Client: The target is the ribonuclease P protein component from Lentisphaerota: MDKSCSKIGKELLQYGDASKKINCFFRLKSEFDFVKNNSVKHVSKSMIILFADSEKEHLKIGIICGRKFCNKAVVRNRVRRIIKESFRLLWNNIKPAKLLIIPRRGAECLKTQDIQRELISTLKRMNLWKEEQTL

My starting antibody Fv, numbered sequentially along each chain, is: VH: EVQLQQSGPELVKPGASVKMSCKASGYEFTYDYMHWVKQKPGQGLEWIGYIDEYDGETKYNEKFKGKATLTSDKSSSTAYMELSSLASEDSAVYYCAREIVETSKYYWGQGTLVTVSA VL: NIMMTQSPSSLAVSAGEKVTMSCKSSQSLLEDDTFIDYLAWYQQKPGQSPKLLIYWASIRASGVPDRFTGSGSGTDFTLTISSVQAEDLAVYYCHQYLDGHTFGGGTKLEIK

A model of the two together, with the target as the first chain:
């Protein structure tokens, strides 16, 4: 099984120790479909998080930010970027899981720090937050 | 837990107008779309339009421009549809339906029967 | 303007039988970068408002029995009822919500 989720197309992201594989974003329709069909929904002010258990050692996420959210591609790309950045900054504090992130109306007005704060609160309620790593 | 309560049936004369309501509860009204849908007896569903409950922006099916007017009142969590210049073909059940945009889920009211009769 | 065509317009089956009905759109409902098909299925029992069965083409709404399955992608979609029950007597509508909103003409299901 290929453990890298995004070797095709996008650059590989490195988190923490350079010896670790960090590519953690869904790329395949089957990955999105699995979570859509096998998840528990959690709602926060700015996003909906669909959670499915992961049998793997790492967090893997997808973002559903399509034209129904906003018709302007520049806005959609910015929202994807701030969500990805928020997860990058919190990576070592999140337990293994498969997550789909669906931004809600109003997320386009937020900054990375706003999303981080909301994520931390939500992930704690989901029992997915861990305190063990500080770099 | 989202609930939509629509106003009661209306019996009206040709040429009159009617304004019906749809009150939302169990969810914050201002962050979603409220849709309106027409169904004539024994017939299918026809989309009329929506109102964006956040900023009041509306979009109409071209067939209903000039016939239907959509408004909302955030303070009472109530959406309204006014139908003007009523004729016999306007006799139908009219549904409100709340769209949760992020997940594309819809919650429907019980419908308002409008009967246009001389 | 996305047009929706349902078939058949009606069918009758015995309880316990499998039922399949079709919905076709004039344009693809698939959004490539999210892999979402913006297609929903509704059940409308006599005298009732429509009830959501399936959204995103294949995801069962909360409380919907697992005998209801949505499938297909792009322009061709199918609703399947694996073992029809007496309470499934209804008209079934598909609904596109990618661009504007369009309902199919409906498929009436009768139980013999």
């Amino acid at each position: 099984m290929d453990k890298s989720c995004s070797k095709i197309g996008k650059e590989l992201l490195q988190y923490g120790d350079a010896s670790k594989k960090i590519n953690c974003f869904f790329r395949l329709k089957s990955e999105f479909d699995f979570v859509k069909n096998n998840s528990v929904k959690h709602v926060s002010k700015s996003m909906i998080i669909l959670f499915a258990d992961s049998e793997k050692e790492h967090l893997k996420i997808g973002i559903i930010c399509g034209r129904k959210f906003c018709n302007k591609a520049v806005v959609r790309n910015r929202v994807r970027r701030i969500i990805k950045e928020s997860f990058r900054l919190l990576w070592n504090n999140i337990k293994p899981a498969k997550l789909l992130i669906i931004p809600r109306r109003g997320a386009e007005c937020l900054k990375t720090q706003d999303i981080q704060r909301e994520l931390i609160s939500t992930l704690k309620r989901m029992n997915l937050w861990k305190e063990e790593q500080t770099l | 837990e989202v609930q939509l309560q629509q106003s009661g049936p209306e019996l009206v004369k040709p040429g009159a107008s009617v304004k019906m309501s749809c009150k939302a509860s169990g969810y914050e009204f201002t962050y979603d779309y409220m849709h309106w849908v027409k169904q004539k007896p024994g017939q299918g569903l026809e989309w009329i339009g929506y109102i964006d409950e956040y900023d009041g922006e509306t979009k109409y099916n071209e067939k209903f421009k000039g016939k239907a007017t959509l408004t909302s009142d955030k303070s009472s969590s109530t959406a309204y549809m006014e139908l003007s210049s009523l004729a016999s073909e306007d006799s139908a059940v009219y549904y409100c339906a709340r769209e949760i945009v992020e997940t594309s889920k819809y919650y429907w009211g019980q419908g308002t029967l409008v009967t246009v009769s001389a | 303007n996305i047009m929706m065509t349902q078939s058949p317009s009606s069918l009758a089956v015995s309880a316990g039988e499998k039922v399949t009905m079709s919905c076709k759109s004039s344009q693809s409902l698939l959004e490539d970068d999210t892999f979402i098909d913006y297609l929903a299925w509704y059940q409308q029992k006599p005298g009732q408002s429509p009830k959501l069965l399936i959204y995103w083409a294949s995801i069962r709404a909360s409380g919907v029995p697992d005998r209801f399955t949505g499938s297909g992608s792009g322009t061709d979609f199918t609703l399947t009822i694996s073992s029809v029950q007496a309470e499934d007597l209804a008209v079934y509508y598909c609904h596109q919500y990618l661009d504007g909103h369009t309902f199919g003409g409906g498929t009436k299901l009768e139980i013999k």

Consultant: Every structure here, and every gain, loss or tie in binding, is computed rather than measured.

Client: I'm thinking about VH T30Y with VL L98D. Neither original residue has a steady target contact. Worth it?

Consultant: Probably not; binding is predicted to fall. VL D98 forms a salt bridge with target R67, and VH Y30 grazes target K45 and R104. But the pose shifts, and VL F35 and VL I59 lose contacts with target K36, which may outweigh the new bridge.

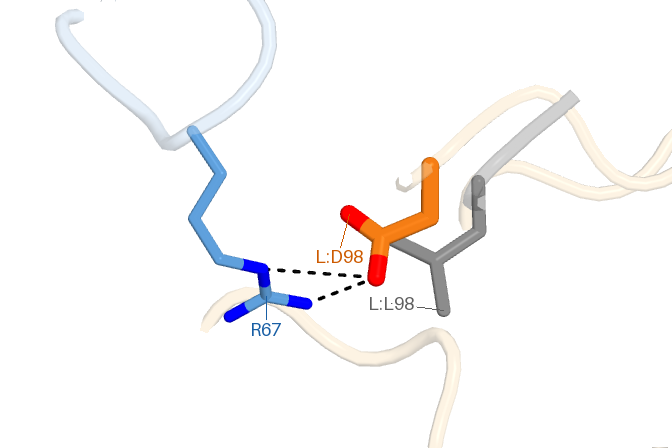
VL L98D near target R67, with the old side chain gray, the new one orange and target residues blue. Throughout, dashed lines are the polar contacts of just the one model drawn; only those that persist from model to model count as bonds in the text.

Client: Is a design with VH V101G, VL F35L and VL L98F stronger than the start? VH V101 rests against target K68. VL F35 packs against target L28, K29 and F32, and its backbone hydrogen-bonds to K36.

Consultant: No, it is predicted to be far weaker, with no reliable pose. Glycine removes a side chain and leucine replaces a broad ring, so lost packing is a plausible cause.

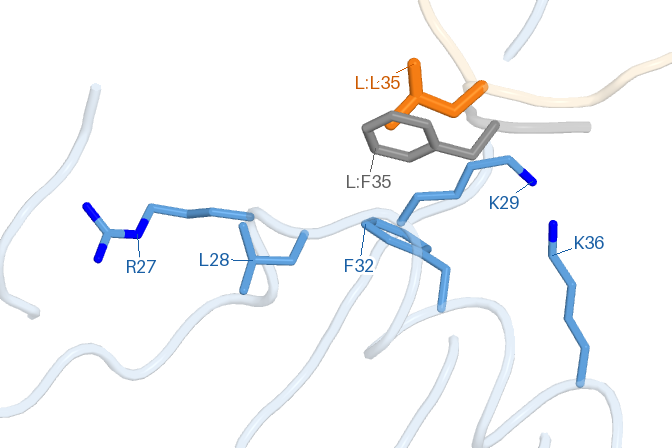
VL F35L beside target L28, K29, F32 and K36.

Client: If the binder carried VH Y31D and VL F35M, would binding get stronger? VH Y31 only brushes target R105.

Consultant: No, it is expected to weaken sharply, and no dependable complex emerges. Flexible methionine may replace the ring poorly, though the VH mutation could also contribute.

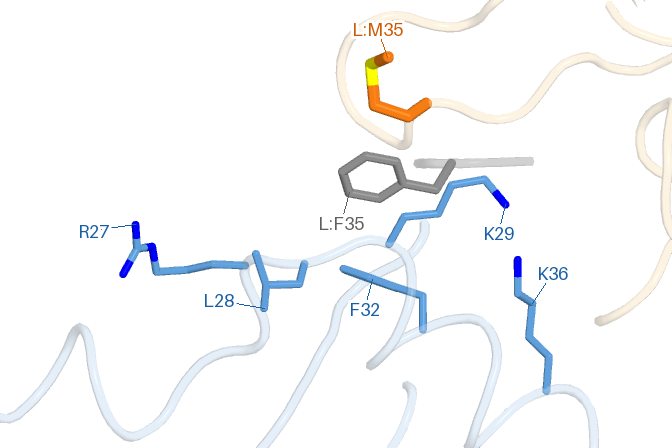
VL F35M beside target L28, K29, F32 and K36.

Client: Are VH Y27Q and VL H101Q worth making? The tyrosine has no lasting contact, and the histidine just reaches target K68.

Consultant: Not for binding; no real change is expected. The glutamines are just as peripheral, which probably explains it. The start remains the current lead.

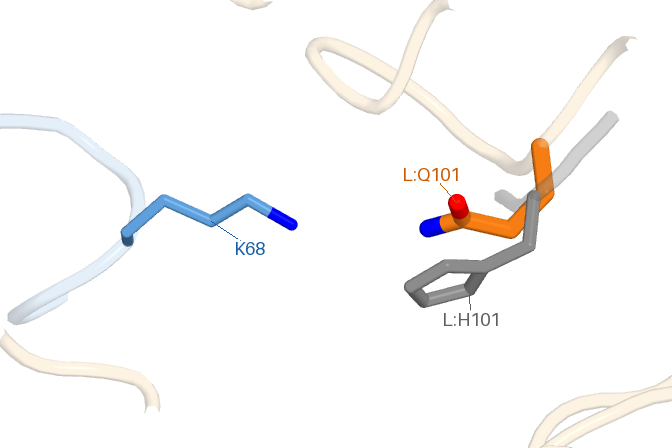
VL H101Q near target K68.

Client: Does VH E102D with VL F35V make a stronger binder? VH E102 packs against target I102 and R104, salt-bridges R104 and hydrogen-bonds to the R105 backbone.

Consultant: No, a much weaker one is predicted, without a trustworthy pose. Both replacements are shorter and may fall short of their partners.

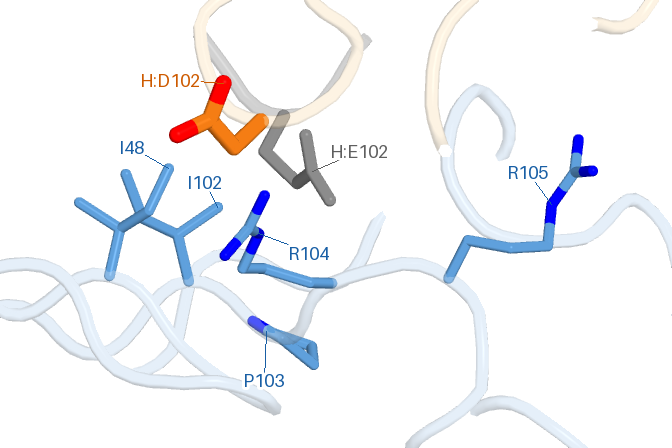
VH E102D, laid onto the earlier design's pose, with target I48, I102, R104 and R105.

Client: Would VL E31Q and VL I59E strengthen binding? VL E31 sits against target G66 and hydrogen-bonds to the R67 backbone, while VL I59 touches target K36 and N37.

Consultant: No, modelled binding drops steeply and the placement becomes uncertain. Losing either an acid near target R67 or the isoleucine's packing could be responsible.

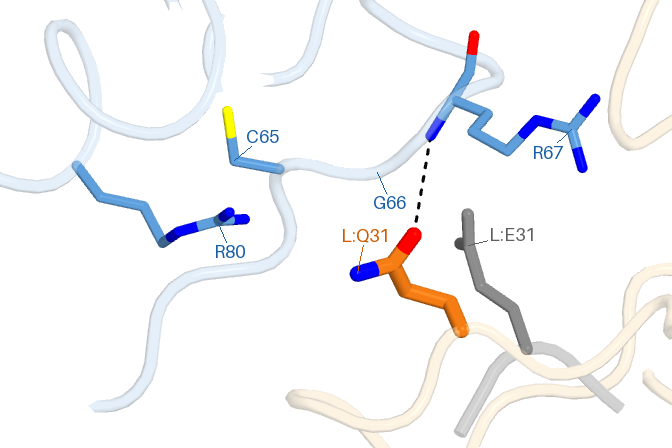
VL E31Q near target G66, R67 and R80.

Client: What about VH E102R with VL F35Y, changing the acid at target R104 and the ring at target F32? Worth it?

Consultant: Probably not; a large loss is predicted, with no convincing pose. Arginine would bring positive charge toward target arginines, and tyrosine's hydroxyl may fit poorly.

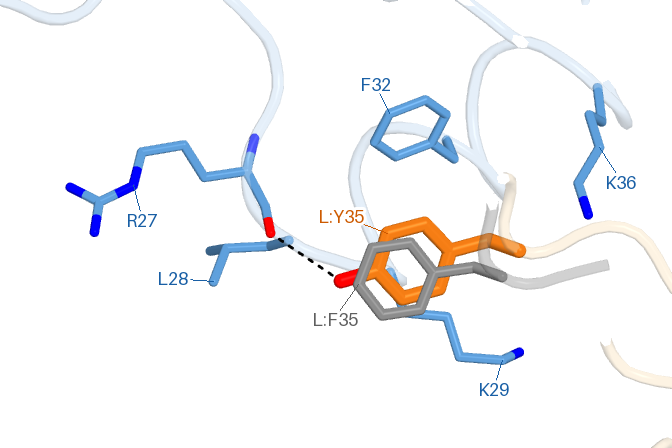
VL F35Y beside target L28, K29, F32 and K36.

Client: Is a design with VH T30Y, VL T34V and VL L98D stronger than the current lead? Of the old residues, only VL T34 has a steady contact, with target I64.

Consultant: Yes, it is predicted to be stronger and becomes the current lead. VL V34 packs along target I64, C65 and G66. VL D98 bridges to target R67, which VL E31 now also packs against. VH Y30 makes no steady contact, and VH E99 loses its bridge to target K68. Only VL T34V separates this from the first design, so it makes the difference here, probably because a methyl suits this patch better than a hydroxyl.

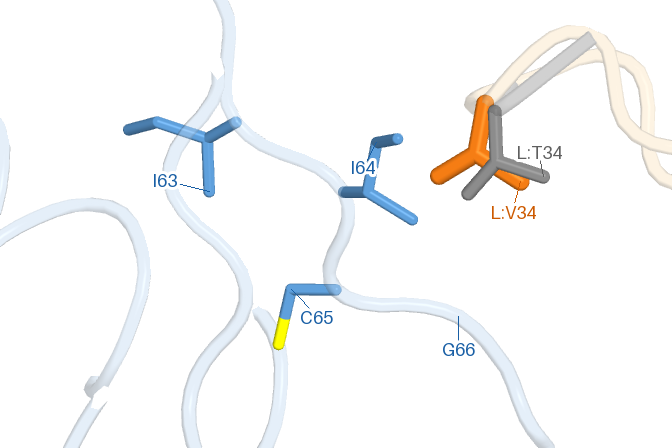
VL T34V against target I64, C65 and G66.

Client: If that lead carried VH Y54H and VL E31F, would it bind more strongly? VH Y54 leans on target R105, and VL E31 now salt-bridges target R67.

Consultant: No, it is expected to weaken greatly. VL F31 touches target G66, R67 and R76 but cannot replace the acid's polar bonds. VH H54 has no steady contact, and the pose shifts, costing packing elsewhere. Either mutation could be to blame.

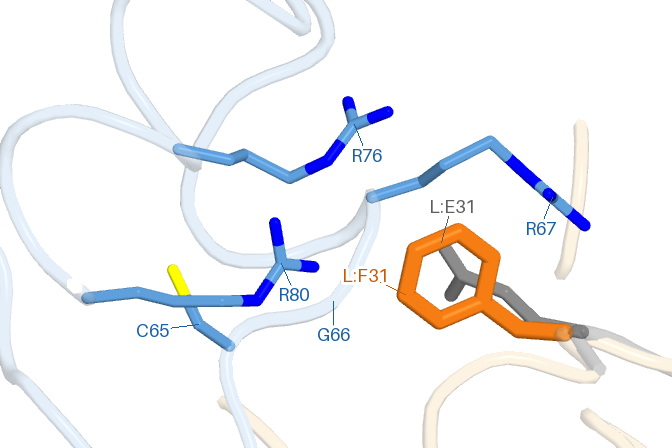
VL E31F near target G66, R67 and R76.

Client: Are VL L29N, VL E31Q and VL I59T worth trying? VL L29 skims target R67, VL E31 pairs with it, and VL I59 touches target K36.

Consultant: Probably not; predicted binding falls heavily, leaving no settled pose. All the designs replacing VL E31 fare badly, suggesting that its charge matters, though none changes it alone.

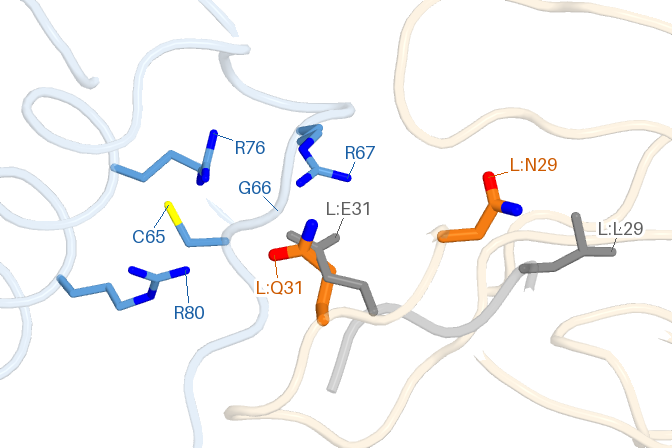
VL E31Q and VL L29N near target G66, R67 and R76.

Client: Is the VL L30F, VL V34T and VL H101P variant stronger? VL L30 grazes target R67, VL V34 covers target I64 to G66, and VL H101 has no steady contact.

Consultant: No, it is computed to be far weaker and cannot be placed reliably. Restoring threonine probably undoes the valine's benefit, and proline may distort its loop.

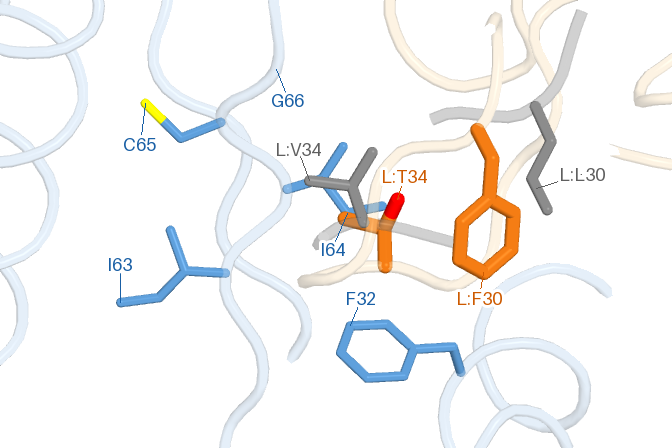
VL V34T and VL L30F with target F32, I64, C65 and G66.

Client: Would VH E28R, VH D52E and VL F35I improve binding? VH E28 has no stable partner, VH D52 salt-bridges target R105, and VL F35 still meets target L28, K29 and F32.

Consultant: No, a severe decline is predicted, with no clear binding arrangement. Losing the ring is again a suspect, and the longer acid may misalign the bridge.

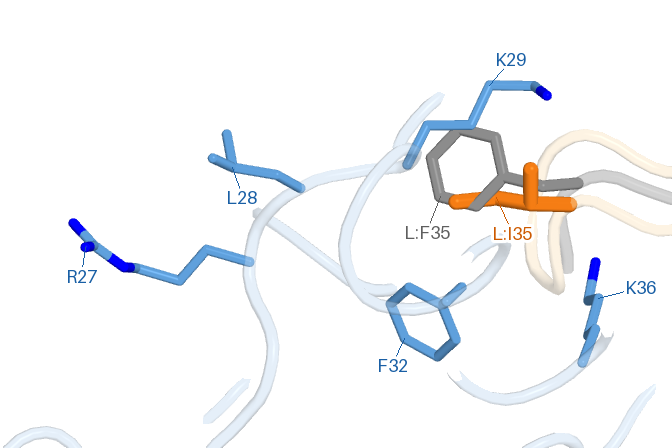
VL F35I beside target L28, K29, F32 and K36.

Client: I'm considering VH D52S with VL Y38K. The aspartate pairs with target R105, and the tyrosine lies against target R67 and K68. Worth it?

Consultant: Probably not; binding is predicted to fall a long way, and the pose is unresolved. Removing an acid and adding a lysine both seem ill suited to such a positive surface.

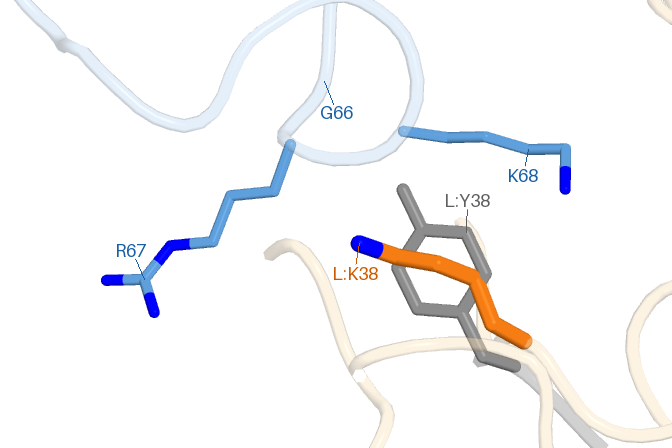
VL Y38K near target G66, R67 and K68.

Client: Is VH Y106H with VL L30F stronger than the current lead? The tyrosine has no steady contact, and the leucine only brushes target R67.

Consultant: Yes, it is predicted to be stronger, and both mutations carry forward. VL F30 packs against target K29, and VH E102 gains packing with target I102, while VH H106 has no regular partner. The new ring contact is a plausible cause, though not isolated. The earlier loss involving VL L30F therefore probably reflects its companion mutations.

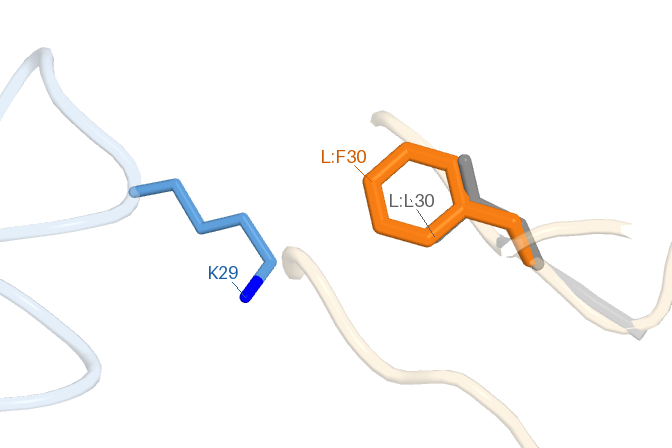
VL L30F beside target K29.

Client: If the binder carried VH D52N and VL F35N, replacing the acid at target R105 and the ring at target L28, K29 and F32, would binding strengthen?

Consultant: No, it is expected to weaken instead. VH N52 hardly reaches target R105. VL N35 keeps target K29 and the backbone bond to K36 but loses L28 and F32. VL I36 gains contact with target I64, while VH E102 loses its bridge to target R104. Reduced charge pairing and hydrophobic packing probably both contribute.

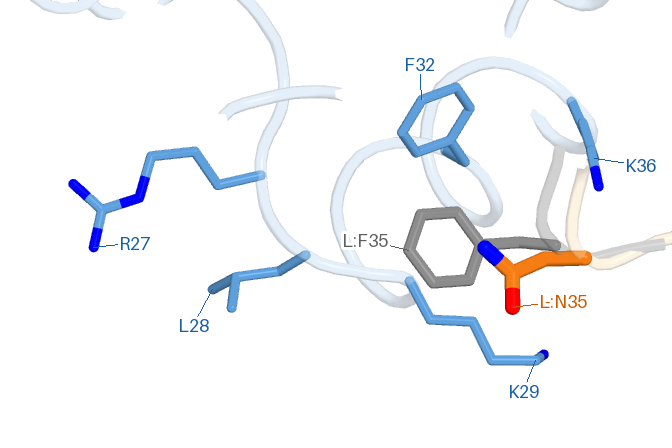
VL F35N beside target L28, K29, F32 and K36.

Client: Are VH I100E and VH E102S worth it? VH I100 has no steady contact, while VH E102 packs against target I48, I102 and R104 and salt-bridges R104.

Consultant: Probably, yes. A gain is predicted, making this the current lead. VH E100 bridges to target K41. VH S102 gives up target R104 but keeps I48 and I102 and hydrogen-bonds to the P103 backbone. VH Y30 now engages target R105, and VH Y31 bonds to the target K45 backbone, though VL V34 loses target G66. The loop's acid may be better placed, but neither mutation can take sole credit.

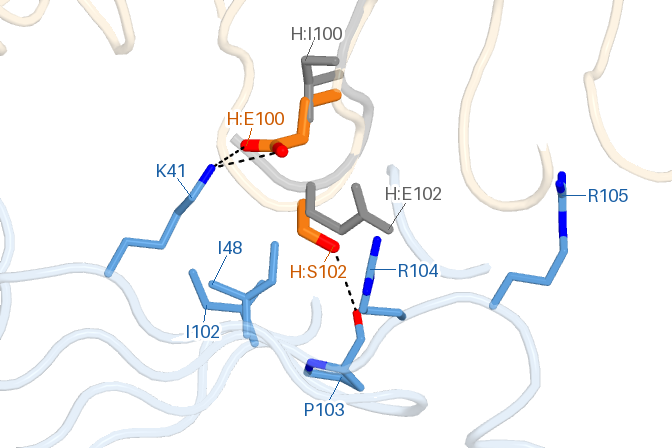
VH E102S and VH I100E with target K41, I48, I102 and P103.

Client: Which design is best overall?

Consultant: That one, which is predicted to bind far better than the start. It carries T30Y, I100E, E102S and Y106H in VH, and L30F, T34V and L98D in VL: VH: EVQLQQSGPELVKPGASVKMSCKASGYEFYYDYMHWVKQKPGQGLEWIGYIDEYDGETKYNEKFKGKATLTSDKSSSTAYMELSSLASEDSAVYYCAREEVSTSKHYWGQGTLVTVSA VL: NIMMTQSPSSLAVSAGEKVTMSCKSSQSLFEDDVFIDYLAWYQQKPGQSPKLLIYWASIRASGVPDRFTGSGSGTDFTLTISSVQAEDLAVYYCHQYDDGHTFGGGTKLEIK

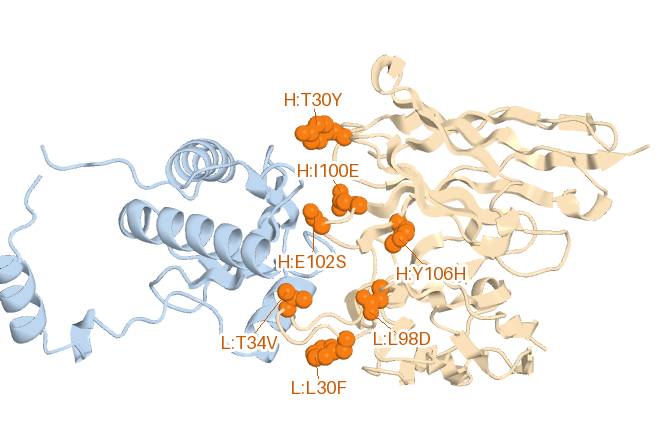
The final complex, with the target pale blue, the binder pale orange and side chains differing from the start as orange spheres.

Client: So what does this target want from a binder?

Consultant: The predictions favor acids facing its basic residues: VH D52 at target R105, VH E99 at K68, VH E100 at K41, and VL E31 and VL D98 at R67. They also favor nonpolar packing, with valine at VL 34 against target I64 and C65, phenylalanine at VL 35 against target L28, K29 and F32, and possibly phenylalanine at VL 30. Tyrosines such as VH Y54 and VL Y38 lie against the target's basic side chains, and a small serine works at VH 102 alongside VH E100.

They disfavor replacing VL F35, removing the charge of VL E31 or VH D52, and adding positive charge at VH 102 or VL 38. Those cautions come from combined mutations, so they are less certain than the preference for valine at VL 34.